User: What chemical problem does a binder face at this site on a globin domain-containing protein from Trichuris?

Model: It must cover a mostly helical, largely polar surface, where acidic and basic side chains surround a few nonpolar ones. Burying polar groups costs hydration, which packing and new hydrogen bonds have to repay.

User: Here is the target: MVSIGVLKDHLSKCTLSMENGGQLFKHIFTANPELRRFYDVEDIDPDDTAKSRNIQQAGGSLLNSITYLVNQYDNERSFKQEIKEQICDFRERGIKLEDARKIKTGIIQFIKSKIGAQWSVKEEKEWELFFKRYYDAMKQHGLE

And the starting minibinder, our first reference: MKISDSIEEIFKYLRSFDFDDEDKLRKILKRIRKEAKKTGLEGDKEVKRLIRLLERILRNLEQ

The predicted pose of the binder on its target:
Amino acid sequence: MVSIGVLKDHLSKCTLSMENGGQLFKHIFTANPELRRFYDVEDIDPDDTAKSRNIQQAGGSLLNSITYLVNQYDNERSFKQEIKEQICDFRERGIKLEDARKIKTGIIQFIKSKIGAQWSVKEEKEWELFFKRYYDAMKQHGLE
Amino acid sequence: MKISDSIEEIFKYLRSFDFDDEDKLRKILKRIRKEAKKTGLEGDKEVKRLIRLLERILRNLEQ
């Protein structure tokens, strides 16, 4: 159902780097500022969090995981294993499923910012389908 | 150069570095582990998260 080629093309414009990791979480915190408490930056304006090494690391990890899940979308074993790694990362920070669901909007906005004028409702729907499976898998494998 | 300054230099280098070069990532990871051991920072949360991040990227590149 999801067009993996479209998602891979989008991610090719989201280079895996510490700088982009910071920009990813800038979008996440702009969309949902309350999430800053899980990353010890609740006193920092979302725009200013992108330079923090902690935030850059967290964003690099998240972007790496999303990239891998897209690349392994049709490999059930690899997809499941990476979901379990993500669950561990969220649990370490005290992030529950309801909190994790709030991360999607910022991720999509980050990707949209890299795509620019080529972005449309169709691309957004493809990412919504990906994230539906993403969160369904997290619930299935024990993120509360 | 201080040991902690070496780790800070690595973080600065990584900020805009594209993580698609497996050989460079292995060298950086080896360097970080060595410096963390010398400085007693193996238990530091930030250092541990960086090491885990790089290990995951390398694992994903090797597949």

Model: All the structures and outcomes we discuss are predictions, with no measured affinities behind them.

User: The first candidate pairs binder mutations F17→H and N60→W. Loop residue F17 grazes target L16 and S17; N60, in helix 3, hydrogen-bonds to target N64 and rests against Y68. How is the bound state affected?

Model: It is predicted to be destabilised, and no reliable pose emerges. Tryptophan may be too bulky there, but either mutation could be responsible.

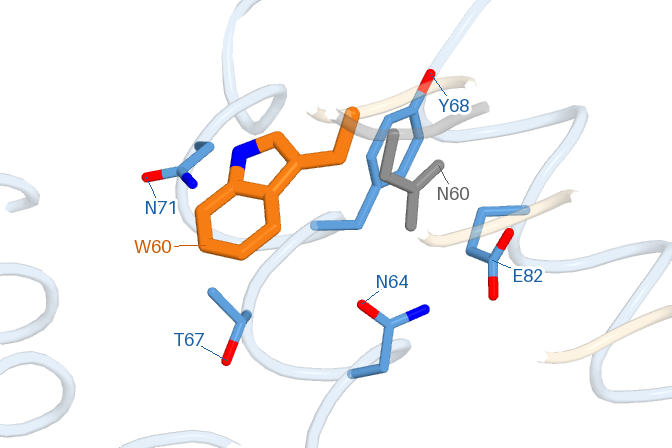
N60→W near target N64, Y68 and E82, with the old side chain gray, the new one orange and target residues blue. These views use one predicted model apiece and draw its polar contacts as dashes; the text follows the consensus of the predictions, so the two can differ.

User: Does F17→M alone, at that lightly touching loop position, retain less affinity than the reference?

Model: No, it is predicted to hold more, and becomes the reference. Methionine only brushes target S17, so its own contacts don't explain the gain. Elsewhere, binder R15 adds hydrogen bonds to target Q56 and the K51 backbone, and R49 pairs with target E92, while binder R56 and R59 lose salt bridges to target E85.

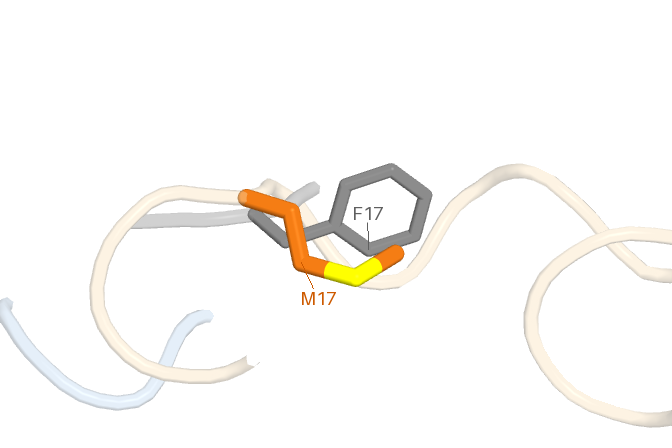
F17→M, with no target residue near enough to be drawn.

User: Binder L53, in helix 3, lies against target Q57, G60 and S61. Would L53→P outcompete the reference?

Model: No, it would plausibly lose by a wide margin, and the model finds no dependable pose. Proline lacks the amide hydrogen a helix needs, so it probably distorts helix 3 as well as removing leucine's packing.

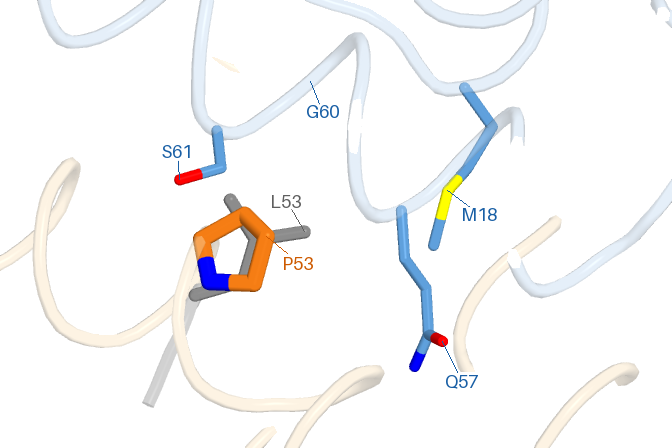
L53→P laid onto the earlier pose, beside target M18, Q57, G60 and S61.

User: Binder R56, also in helix 3, hydrogen-bonds to target S65 and forms salt bridges with E82 and D89. Would R56→Q bind more strongly or more weakly?

Model: More weakly, the prediction suggests. Glutamine finds hydrogen bonds with target S61 and, through backbone, N64, while binder R52 loses its bridge to target D89. Neutral hydrogen bonds seem a poor substitute for positive charge beside these acids.

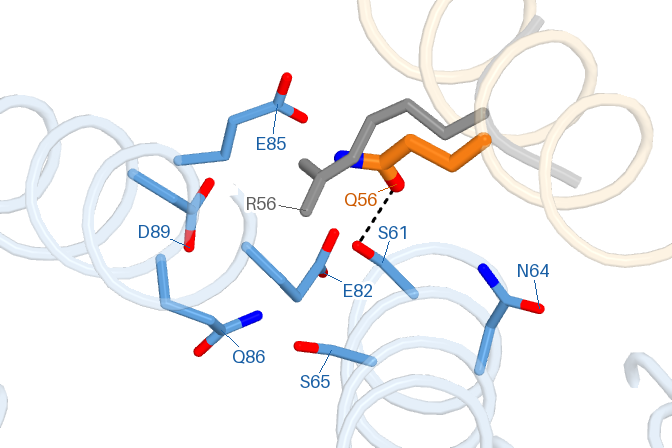
R56→Q among target S61, N64, S65, E82 and D89.

User: Binder I57 sits against target L16 and N64, and N60 contacts target N64 and Y68. Do I57→V and N60→H together push affinity up or down?

Model: Up, by prediction, and this pair joins F17→M in the reference. Valine keeps isoleucine's partners. Histidine keeps asparagine's and adds a hydrogen bond to target E82. A compact polar ring may suit this spot, though the two mutations' contributions can't be separated.

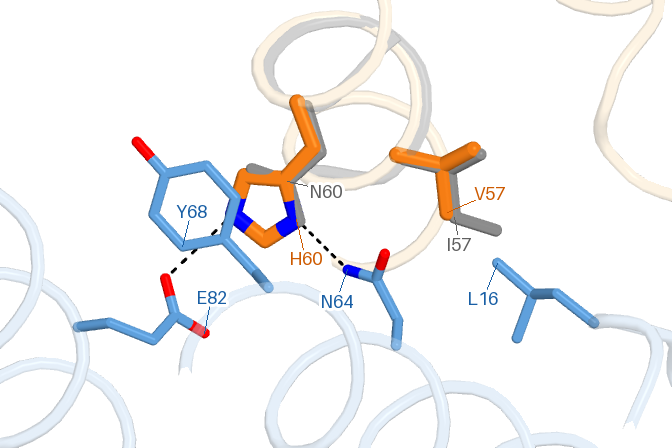
I57→V and N60→H with target L16, N64, Y68 and E82.

User: Binder L50, in helix 3, only skims target Q57. What does L50→N do to the bound state?

Model: Its computed stability is essentially unaltered, so the reference stays. Asparagine lightly touches target M18 and Q57, and nearby packing reshuffles. This position probably contributes little to the interface.

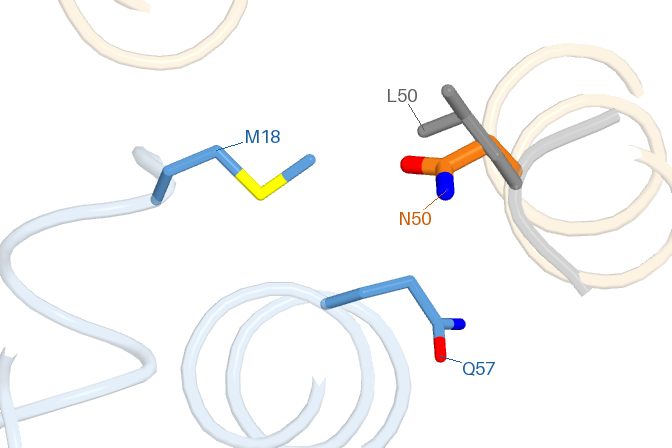
L50→N near target M18 and Q57.

User: Binder L14, in helix 1, grazes target M18, while L53 now rests on target Q57 and S61. Does a candidate with L14→Q and L53→D retain less affinity?

Model: Yes, far less is predicted. Glutamine brushes target L16, and aspartate hydrogen-bonds to target Q57 and S61, but the pose shifts and binder E46 loses its salt bridge to target R53. Burying a carboxylate may cost more than those bonds repay, although L14→Q could also disturb the binder's own packing.

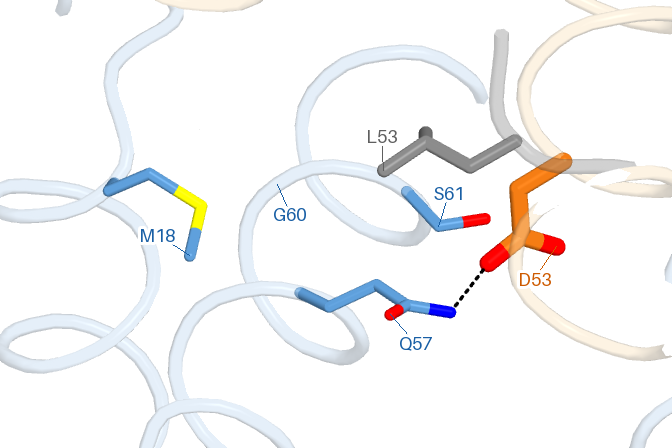
L53→D against target M18, Q57, G60 and S61.

User: Binder H60 hydrogen-bonds to target N64 and E82 and leans on Y68. Would H60→D outcompete the reference?

Model: No, it is expected to lose heavily. Aspartate keeps the bond to target N64 but gives up E82 and Y68. It likely repels that glutamate, and offers the tyrosine little surface to pack against.

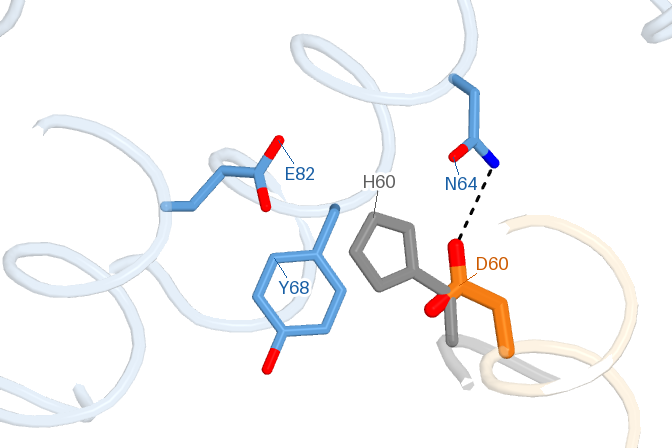
H60→D beside target N64, Y68 and E82.

User: Would L53→F, replacing the binder leucine that covers target Q57 and S61, make a stronger or weaker candidate?

Model: Stronger, it seems from the model, and it becomes the reference. Phenylalanine spans target Q57, G60 and S61. Glycine has no side chain, so a broad, flat ring can plausibly settle close to the helix there. Binder R56 also regains contacts with target S65 and E82 that lapsed when V57 and H60 arrived, though binder F19 loses a backbone hydrogen bond to target L16.

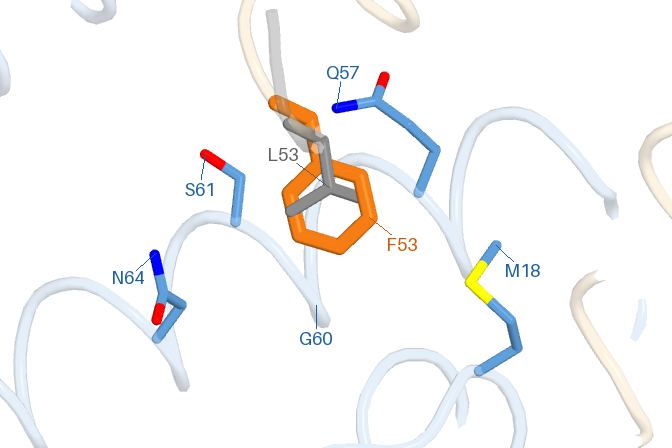
L53→F with target M18, Q57, G60, S61 and N64.

User: Binder R56 now bonds to target S65, pairs with E82 and D89, and lies along E85. Which way does R56→I move affinity?

Model: Down, according to the prediction. Isoleucine makes only glancing contact with target N64, E82 and E85, and binder R52 again loses target D89. Both this and glutamine remove a long, charged side chain, which is probably what the acidic patch favors.

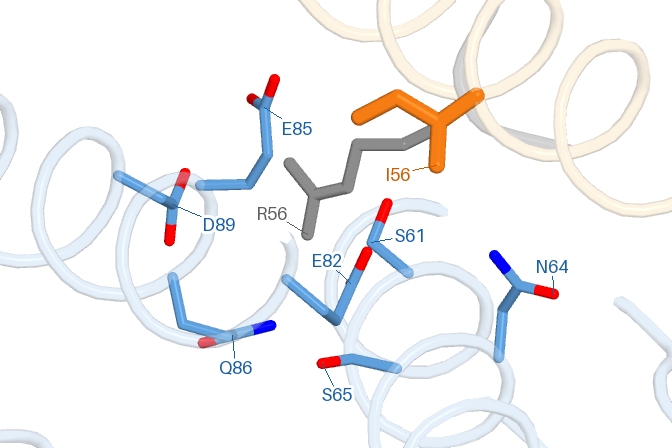
R56→I facing target N64, S65, E82, E85 and D89.

User: Binder R49, in helix 3, pairs with target E92 and packs against R93 despite their like charges. Terminal Q63 hydrogen-bonds to and rests on target Y68. How do R49→N and Q63→H affect the bound state?

Model: It is greatly destabilised in the model. Asparagine makes only a backbone-mediated hydrogen bond with target Q57, and histidine scarcely reaches Y68. Binder R52 picks up target E92 but lets go of E85. A disrupted charge network is a plausible cause, though neither mutation is isolated.

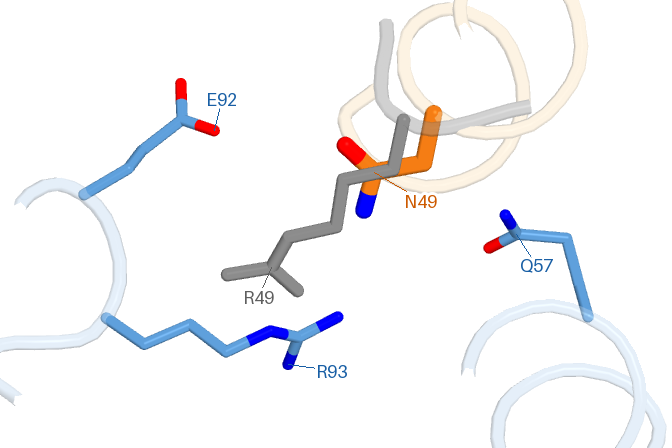
R49→N near target Q57, E92 and R93.

User: Binder K45, in helix 3, just brushes target E92. Does K45→F retain less affinity than the reference?

Model: Yes, much less, as computed. Phenylalanine lies against target D89, E92 and R93, but the binder adopts a different pose. An aromatic ring may be a poor match for this charged rim; a lightly touching position isn't necessarily free to change.

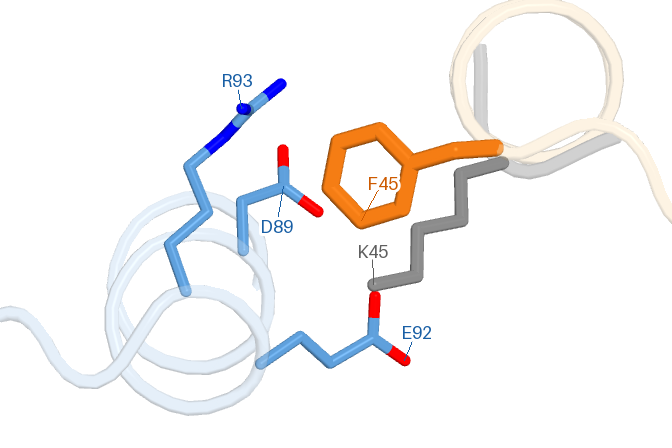
K45→F by target D89, E92 and R93, with the old binder laid onto the new pose.

User: Binder F53 covers target Q57, G60 and S61. Would F53→K outcompete the reference?

Model: No, it is predicted to fall far behind. Lysine forms a salt bridge with target D89 in a different pose, abandoning the patch the ring covered. Taken with the aspartate candidate, this suggests that the position wants nonpolar packing rather than either charge.

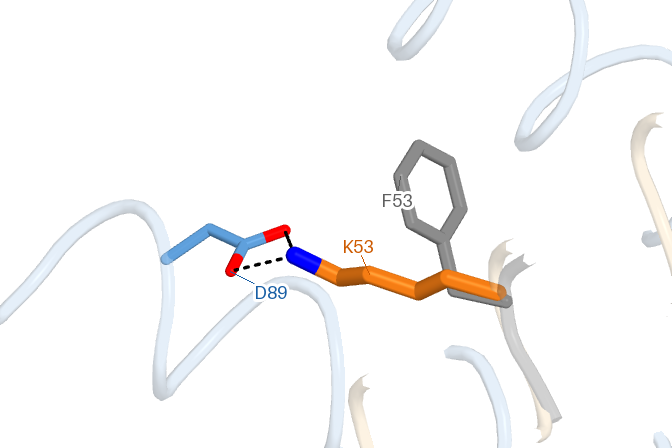
F53→K and target D89, with the old binder laid onto the new pose.

User: Binder loop residue F19 rests on target L16 and M18, and L50 skims target Q57. Is a candidate with F19→Y and L50→N stronger or weaker?

Model: Neither; the prediction is about equivalent, and the reference stays. Both new residues keep the old partners, while binder F53 trades target Q57 for L16 and M18. Tyrosine presumably preserves the ring's packing.

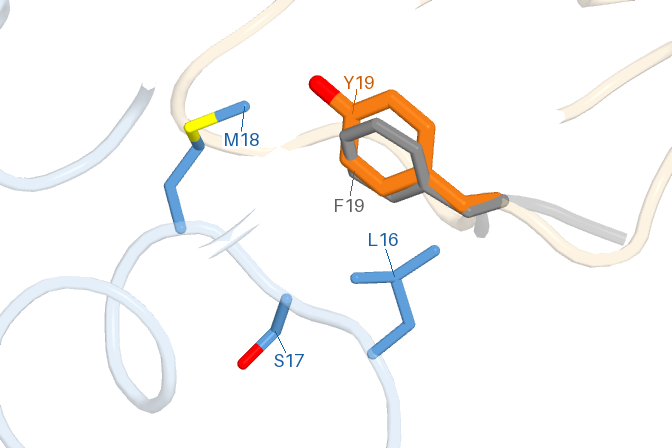
F19→Y beside target L16, S17 and M18.

User: Binder R15, in helix 1, packs against target M18 and hydrogen-bonds to Q56 and the K51 backbone. Does R15→Q send affinity up or down?

Model: Neither direction, the model suggests, so arginine stays. Glutamine keeps target M18 and Q56 while losing K51. Positive charge seems dispensable here, perhaps because the arginine had no salt bridge to lose.

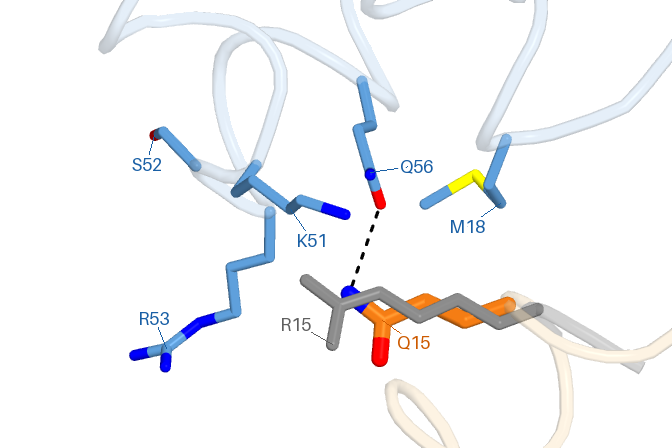
R15→Q with target M18, K51, R53 and Q56.

User: What does F19→Y alone, on the binder ring touching target L16 and M18, do to the bound state?

Model: It is predicted to be about as stable, and the mutation isn't kept. Tyrosine holds both partners and adds target S17, but its hydroxyl brings no apparent advantage.

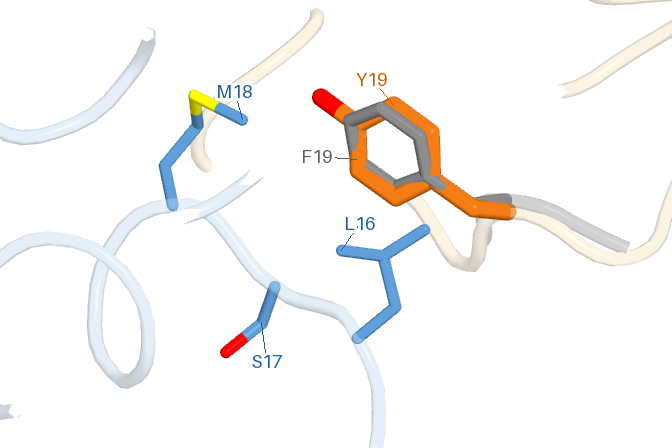
F19→Y on its own, near target L16, S17 and M18.

User: Binder K12, in helix 1, has no lasting target contact, while Q63 bonds to and rests on target Y68. Does a candidate with K12→E and Q63→A retain less affinity?

Model: No, predicted affinity is about the same, and neither is kept. Glutamate also stays clear of the target, and alanine hardly touches Y68. The terminal hydrogen bond looks expendable, which points tentatively to R49→N in the earlier pairing with Q63→H.

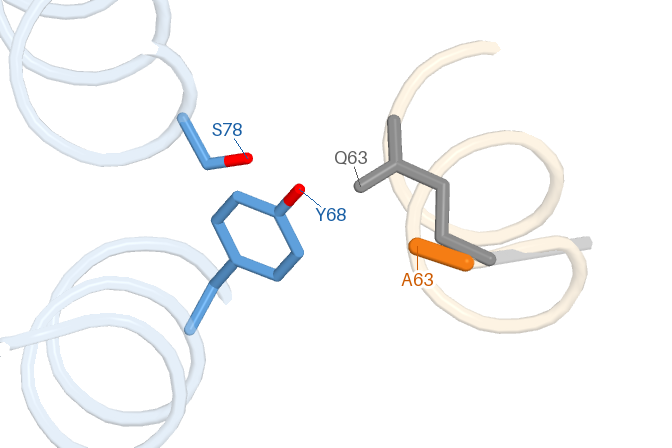
Q63→A near target Y68 and S78.

User: Which design is best overall?

Model: The reference carrying F17→M, L53→F, I57→V and N60→H. It is predicted to bind far better than the start, with a confidently modelled interface: MKISDSIEEIFKYLRSMDFDDEDKLRKILKRIRKEAKKTGLEGDKEVKRLIRFLERVLRHLEQ

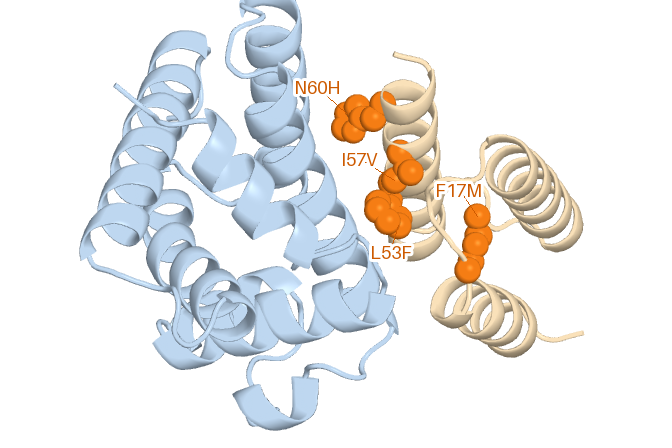
The whole final complex, with the target pale blue, the binder pale orange and side chains that differ from the start as orange spheres.

User: So what does this target want from a binder?

Model: The predictions favor an intact helix 3 with nonpolar packing at its centre and positive charge alongside. Binder position 53 does best with phenylalanine over target Q57, G60 and S61. Position 56 favors arginine facing target E82 and D89, with binder R52 and probably R49 supporting it along the acidic patch. At 60, histidine links target N64, Y68 and E82, next to a nonpolar binder residue at 57.

On the other flank, binder F11 and an aromatic at 19 cover target M18, while binder E8 and E46 pair with target R53, although F11, E8, E46 and R52 are untested. Methionine is favored over phenylalanine at binder position 17 for unclear reasons, and 12, 15, 50 and 63 tolerate the changes tried.

The predictions argue against proline or charge at binder position 53, neutral replacements at 56, aspartate at 60 and phenylalanine at 45. New contacts that come with a displaced pose are no sign of improvement in these models.